Nanobody changes at the interface with a Succinatimonas lipoprotein carrier

A loop glutamate near the C-terminus, offering both side chain and backbone for hydrogen bonds, marks the binding site on the outer-membrane lipoprotein carrier protein of Succinatimonas. All structures and binding effects described here are computed rather than measured.

Target sequence: MFKFIKCLAAAACLSYALSGTAFADDKADLKAKLNAFNEFSASFVQEVTDKSGQEVMSSNGIIALQKPAKFMLHTLNPDEQVLFCAGNDIYFYDPFVNQVSIFSRSELSASPFILLSDMSDNVWAHYDVRHENGVYIITPNRQGDIVNLRLSFKGSDIDTISLVMKDGNINTYKLSDGRRSADPQVFEYKIPEDAEVDDERR

Starting nanobody: EVQLVESGGGLVQPGGSLRLSCAASGFYSIFTIESWVRQAPGKGLEWIGRILRSKKTVYNPSLQSLVTISRDNSKNTLYLQMNSLRAEDTATYYCARLEIFMLPMKYWGQGTTVTVSS

Numbering is sequential along each chain, without an antibody scheme. That glutamate, E200, forms an acidic patch with target E107, E196 and D198, met by binder R50, R53 and K56 in CDR2. CDR3 lies against a largely hydrophobic surface that includes target F92, F103, L108, I146 and L163, while Y28 in CDR1 rests on target M165. The starting nanobody is the current lead until a variant improves on it.

Round 1 makes the change R53→H. All told, this variant is predicted to bind far more weakly. The arginine forms salt bridges with target E107 and E200 and a hydrogen bond to the E200 backbone. Histidine, shorter and mostly neutral, probably cannot do the same, although the variant has no reliable pose to inspect.

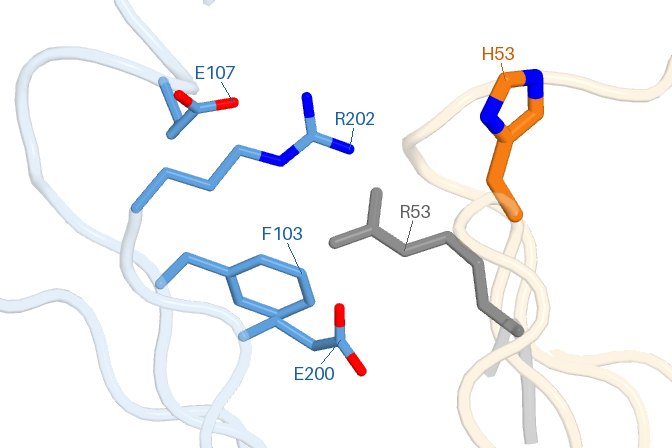
R53→H, with the old side chain gray, the new one orange and target F103, E107, E200 and R202 blue. The close-ups each come from a single predicted structure, whose polar contacts are dashed; only those that persist from model to model count as bonds in the text.

Round 2 combines R50→G/I100→Q, and predicted affinity goes down. Glycine gives up the hydrogen bond to target Q99 and the salt bridge to D198. Glutamine keeps none of the isoleucine's packing against target F92, F103 and L108. Either loss could account for the result.

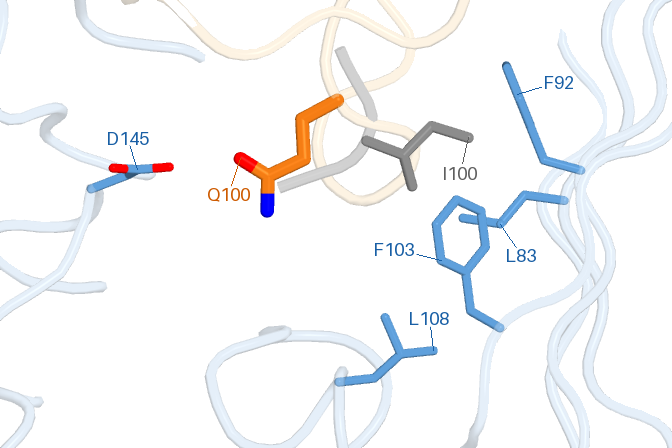
I100→Q beside target L83, F92, F103 and L108.

Carrying Y107→W in round 3, the binder is expected to roughly match the current lead. The tyrosine lies against target M57, whereas tryptophan only grazes V56. The M57 contact therefore seems to contribute little, and the change is not kept.

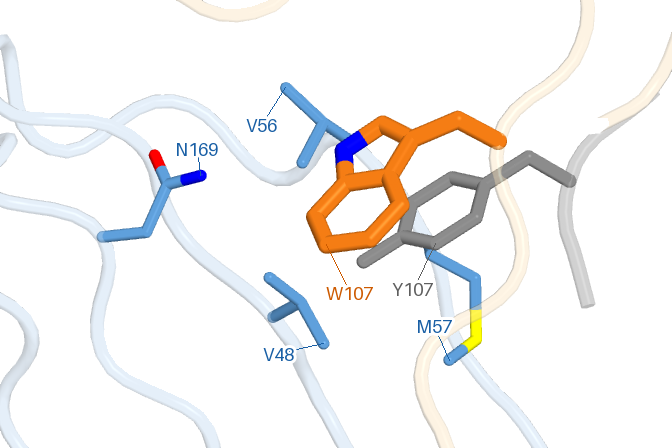
Y107→W beside target V48, V56, M57 and N169.

Round 4 tests Y28→W, and overall the modelled binding is much weaker. The contact with target M165 gives way to a faint one with D145. The pose shifts, separating binder W47, L52 and R53 from target F96, D198 and E107, respectively. The larger ring may not fit without displacing the whole nanobody.

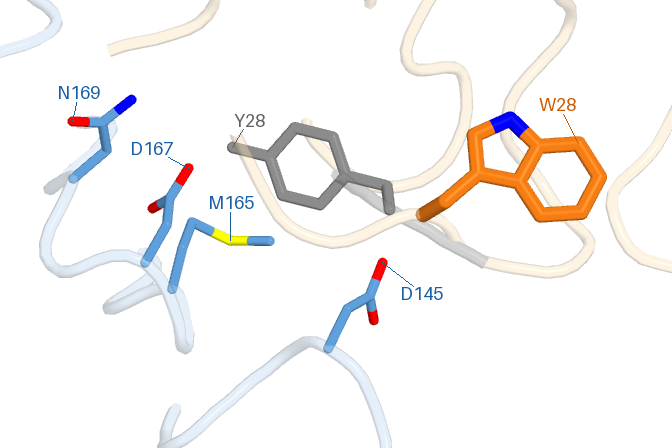
Y28→W beside target D145, M165, D167 and N169.

For I33→Q/I100→L in round 5, the affinity prediction falls. Binder Q33 gains a hydrogen bond to target S101, which isoleucine only brushes. Binder L100 retains target F92 and F103 but loses L108, and the binder's R53 loses its bridge to target E107. Side-chain shape may matter at position 100, but the two changes are not tested separately.

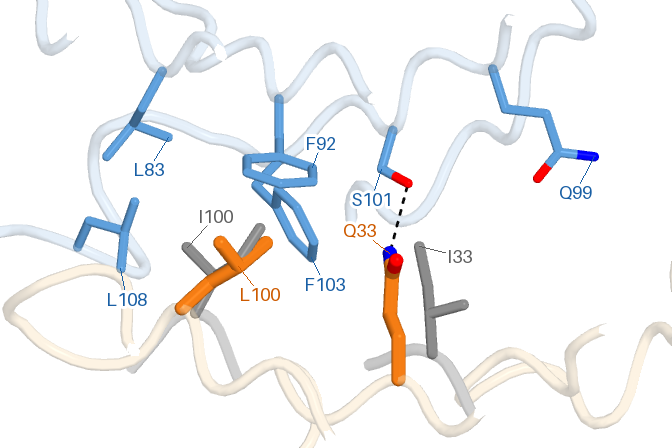
I33→Q/I100→L beside target F92, S101, F103 and L108.

With R53→K in round 6, the binder forms a far weaker predicted interaction than the current lead. No dependable pose emerges, even though lysine preserves the charge facing target E107 and E200. Together with the histidine result, this suggests that the site needs arginine's reach and its guanidinium group, which can donate several hydrogen bonds in one plane.

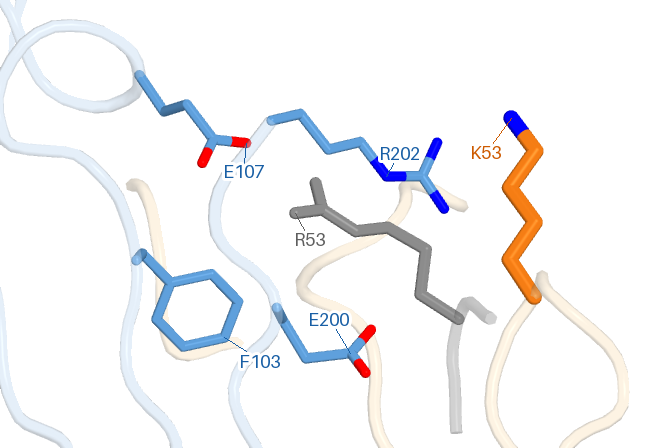
R53→K laid onto the earlier design's pose, with target F103, E107, E200 and R202.

Round 7 pairs K56→S/L103→G. On balance, the variant is computed to bind more weakly. Serine loses the salt bridges to target E196 and D198. Glycine trades packing against target P112, F113, L163, N171 and Y173 for a backbone hydrogen bond to Y173. The pose also moves, and the decline cannot be assigned to either change alone.

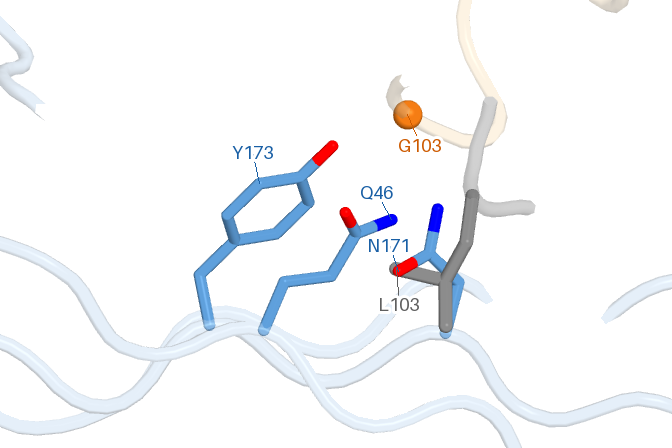
L103→G, with the old binder laid onto the new pose, beside target Q46, N171 and Y173.

Round 8 introduces L52→S, and predicted affinity drops. Leucine sits against target D198, while serine only skims D198 and E200. Nearby, binder S54 loses its backbone hydrogen bond to target E200. Even beside acidic residues, a nonpolar side chain appears useful, perhaps because it steadies its polar neighbours.

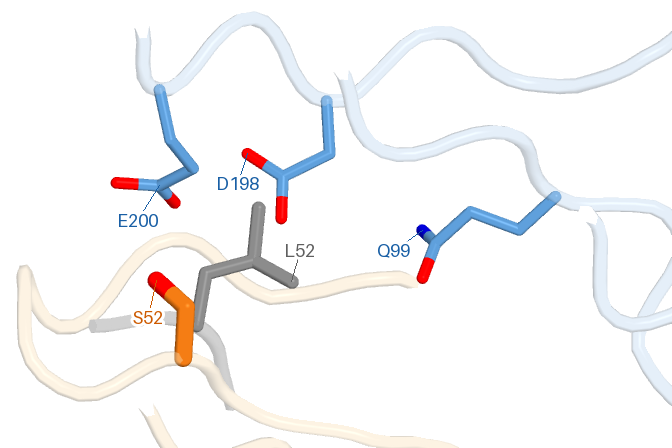
L52→S beside target Q99, D198 and E200.

Carrying F27→S/Y107→I in round 9, the binder is expected to hold the target less tightly than the current lead. Binder F27 has no stable contact, and serine only just reaches target D167. Position 107 moves from target M57 to V56. Indirect losses may matter more: binder Y28 leaves target M165, and binder R53 loses its bonds to target E107 and the E200 backbone.

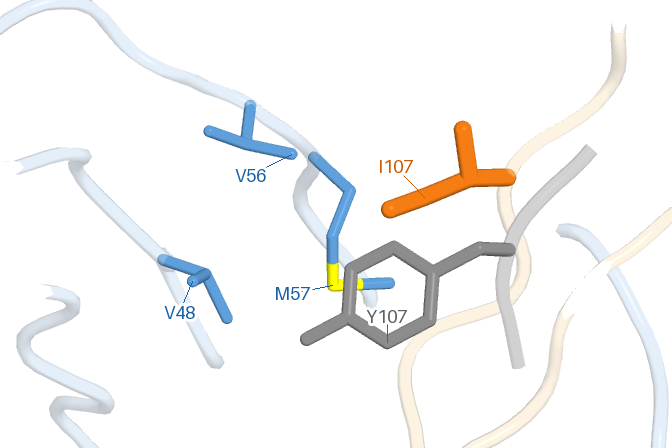
Y107→I beside target V48, V56 and M57.

Round 10 tests I33→E. All told, predicted binding is weaker. The isoleucine's light touch on target S101 disappears, and glutamate finds no lasting partner. Binder L52 also loses its packing against target D198. An added negative charge near the acidic patch is a plausible cause.

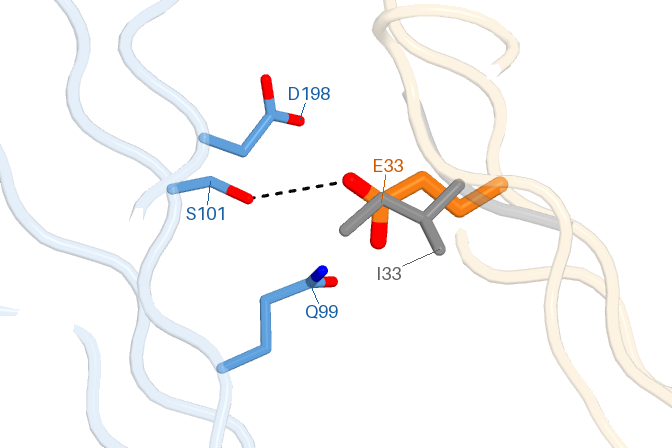
I33→E beside target Q99, S101 and D198.

For Y28→T in round 11, computed affinity is down. Threonine contacts target D167 in place of M165, and binder W47 parts from target F96. Since both a larger and a smaller residue do worse, tyrosine seems well sized for this position.

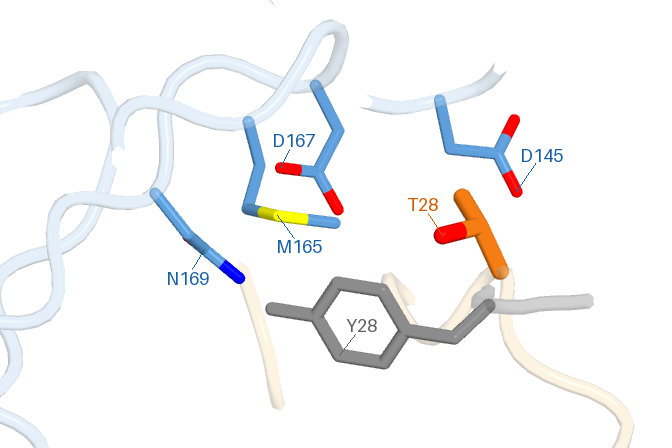
Y28→T beside target D145, M165, D167 and N169.

With I100→R in round 12, the modelled interaction is far weaker than that of the current lead. Isoleucine nestles among target F92, F103 and L108, whereas the arginine variant cannot be placed with confidence. Burying a long, charged side chain among these nonpolar residues is probably costly.

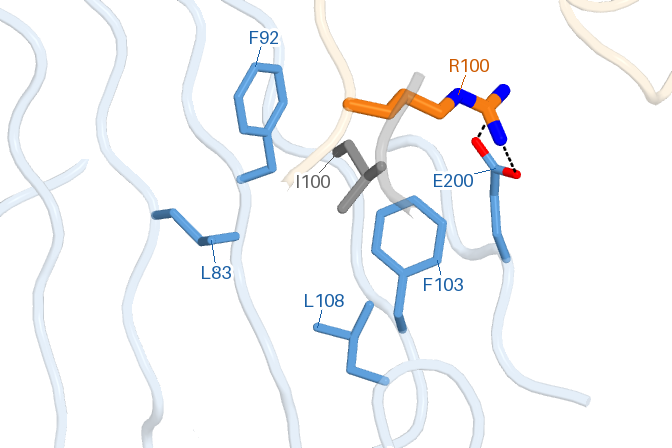
I100→R beside target L83, F92, F103 and L108.

Round 13 makes the change F101→G, and overall the variant is predicted to bind more weakly. The ring's packing against target D145, I146 and M165 is replaced by glancing contact with L108 and S111. Glycine likely leaves that surface less well covered and may also loosen CDR3.

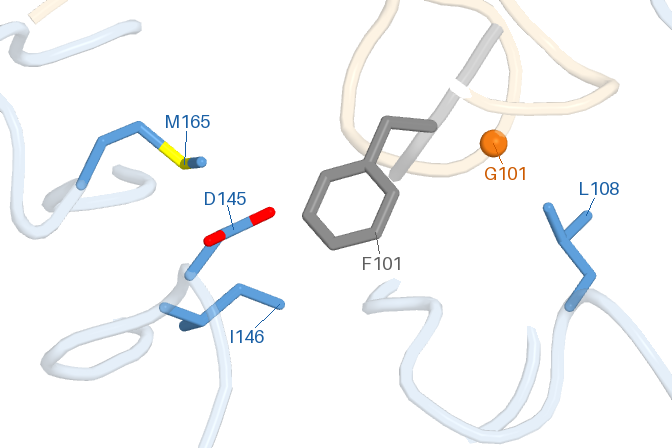
F101→G beside target L108, D145, I146 and M165.

Round 14 introduces M102→Y, and predicted affinity goes up. Tyrosine keeps the methionine's contacts with target A110, I146 and L163 and its backbone hydrogen bond to S111. It exchanges target P112 for M165 and adds a hydrogen bond to D145, while binder F101 withdraws from target I146 and M165. A ring tipped with a hydroxyl appears to suit this hydrophobic surface with an aspartate at its edge. The variant becomes the current lead.

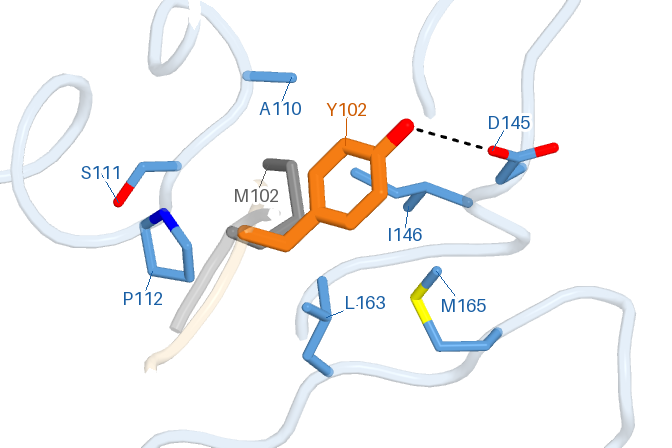
M102→Y beside target A110, S111, D145, I146, L163 and M165.

Carrying F101→A in round 15, the binder forms a weaker predicted interaction than the current lead. Here the phenylalanine only brushes target E107 and L108, and alanine still brushes L108. The contacts do not explain the loss.

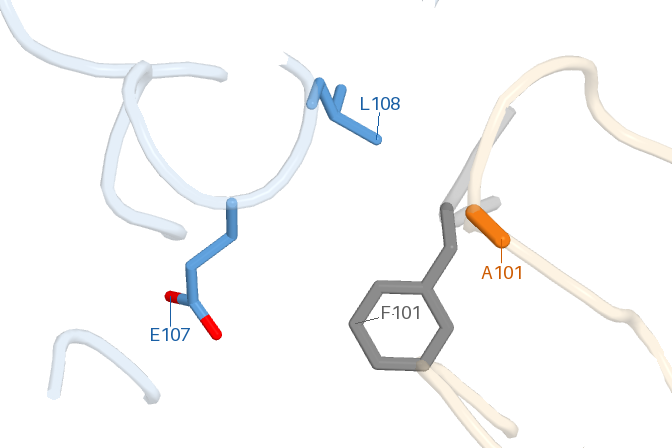
F101→A beside target E107 and L108.

Round 16 combines I30→T/L103→G. All told, this variant is predicted to bind more strongly. Binder T30 lightly touches target D145, where isoleucine has no stable contact. Glycine gives up the leucine's packing and merely skims target F113, N171 and Y173. Elsewhere, binder Y28 gains target K166, binder S29 gains target D145, and the backbone hydrogen bond of binder Y102 switches from target S111 to N171.

Glycine may let CDR3 settle differently around the tyrosine, but neither change is isolated, and the same glycine appears in the unfavorable pair of round 7. Both changes join M102→Y in the current lead.

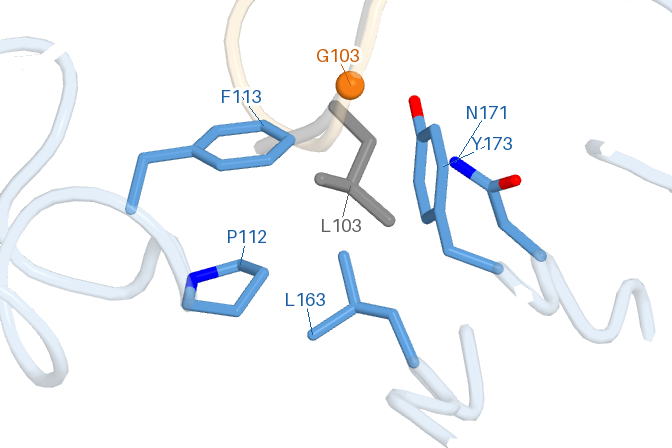
L103→G beside target P112, F113, L163, N171 and Y173.

Round 17 repeats F101→A on this background, and computed affinity again falls. The phenylalanine now presses against target F103, E107 and L108, while alanine scarcely reaches L108 and S111. Binder F31 takes up the ring's former contacts, apparently without making up for it, and binder Y28, S29 and T32 each lose packing.

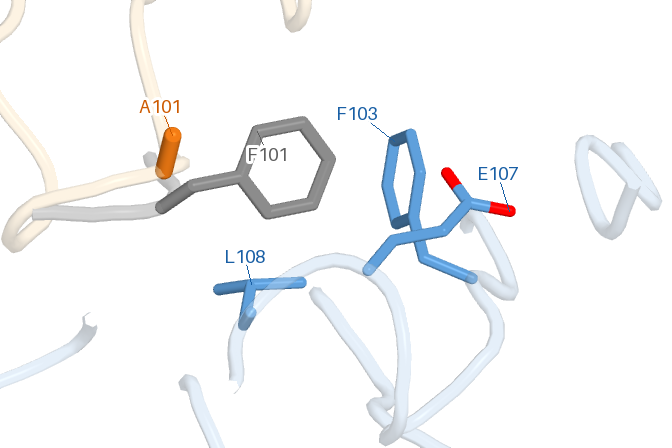
F101→A beside target F103, E107 and L108.

With I33→T in round 18, the expected interaction is about equal to that of the current lead. The marginal contact with target S101 is lost. Binder R50 gains a salt bridge to target E196, perhaps offsetting lost CDR2 hydrogen bonds to target Q99 and E200. A small neutral residue seems tolerable here, but the change is not carried forward.

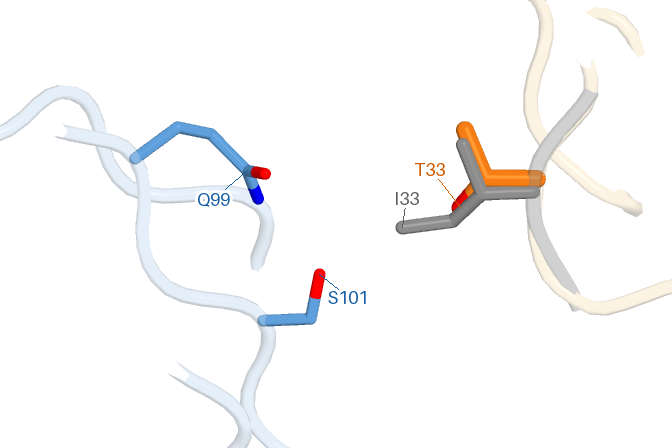
I33→T beside target Q99 and S101.

The best design is that of round 16, carrying I30→T/M102→Y/L103→G. It is predicted to bind far more strongly than the starting nanobody, and its interface is modelled with confidence.

Final nanobody: EVQLVESGGGLVQPGGSLRLSCAASGFYSTFTIESWVRQAPGKGLEWIGRILRSKKTVYNPSLQSLVTISRDNSKNTLYLQMNSLRAEDTATYYCARLEIFYGPMKYWGQGTTVTVSS

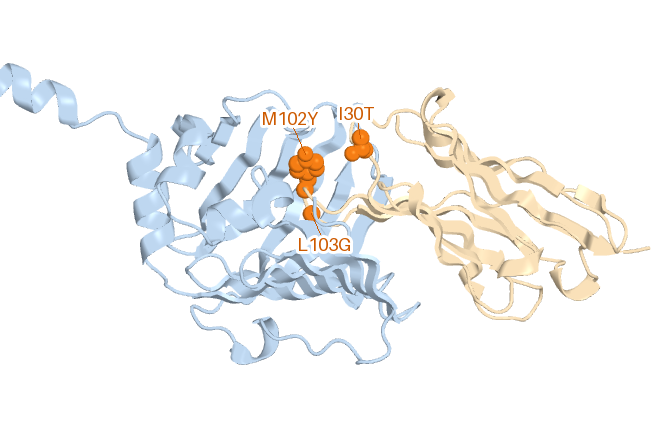
The final complex, with the target pale blue, the binder pale orange and the side chains that differ from the start as orange spheres.

The predictions favor a binder that meets the target's acidic patch with a basic CDR2. Arginine at binder position 53, facing target E107 and E200, is the clearest preference, since neither lysine nor histidine replaces it. Binder L52 is preferred to serine against target D198. Binder R50 and K56 also appear worth keeping, although each is tested only in a pair.

On the hydrophobic surface, the predictions favor binder I100 against target F92 and F103, a phenylalanine at binder position 101, and a tyrosine at 102 that covers target I146, L163 and M165 while hydrogen bonding to D145. Binder G103 is favored only in the company of T30 and Y102. In CDR1, tyrosine is preferred at position 28, while binder positions 33 and 107 accept threonine and tryptophan, respectively, without benefit. The changes to avoid in the binder are replacing R53, putting a charged or probably any polar side chain at 100, placing an acid at 33, removing the ring at 101, and enlarging or shrinking Y28.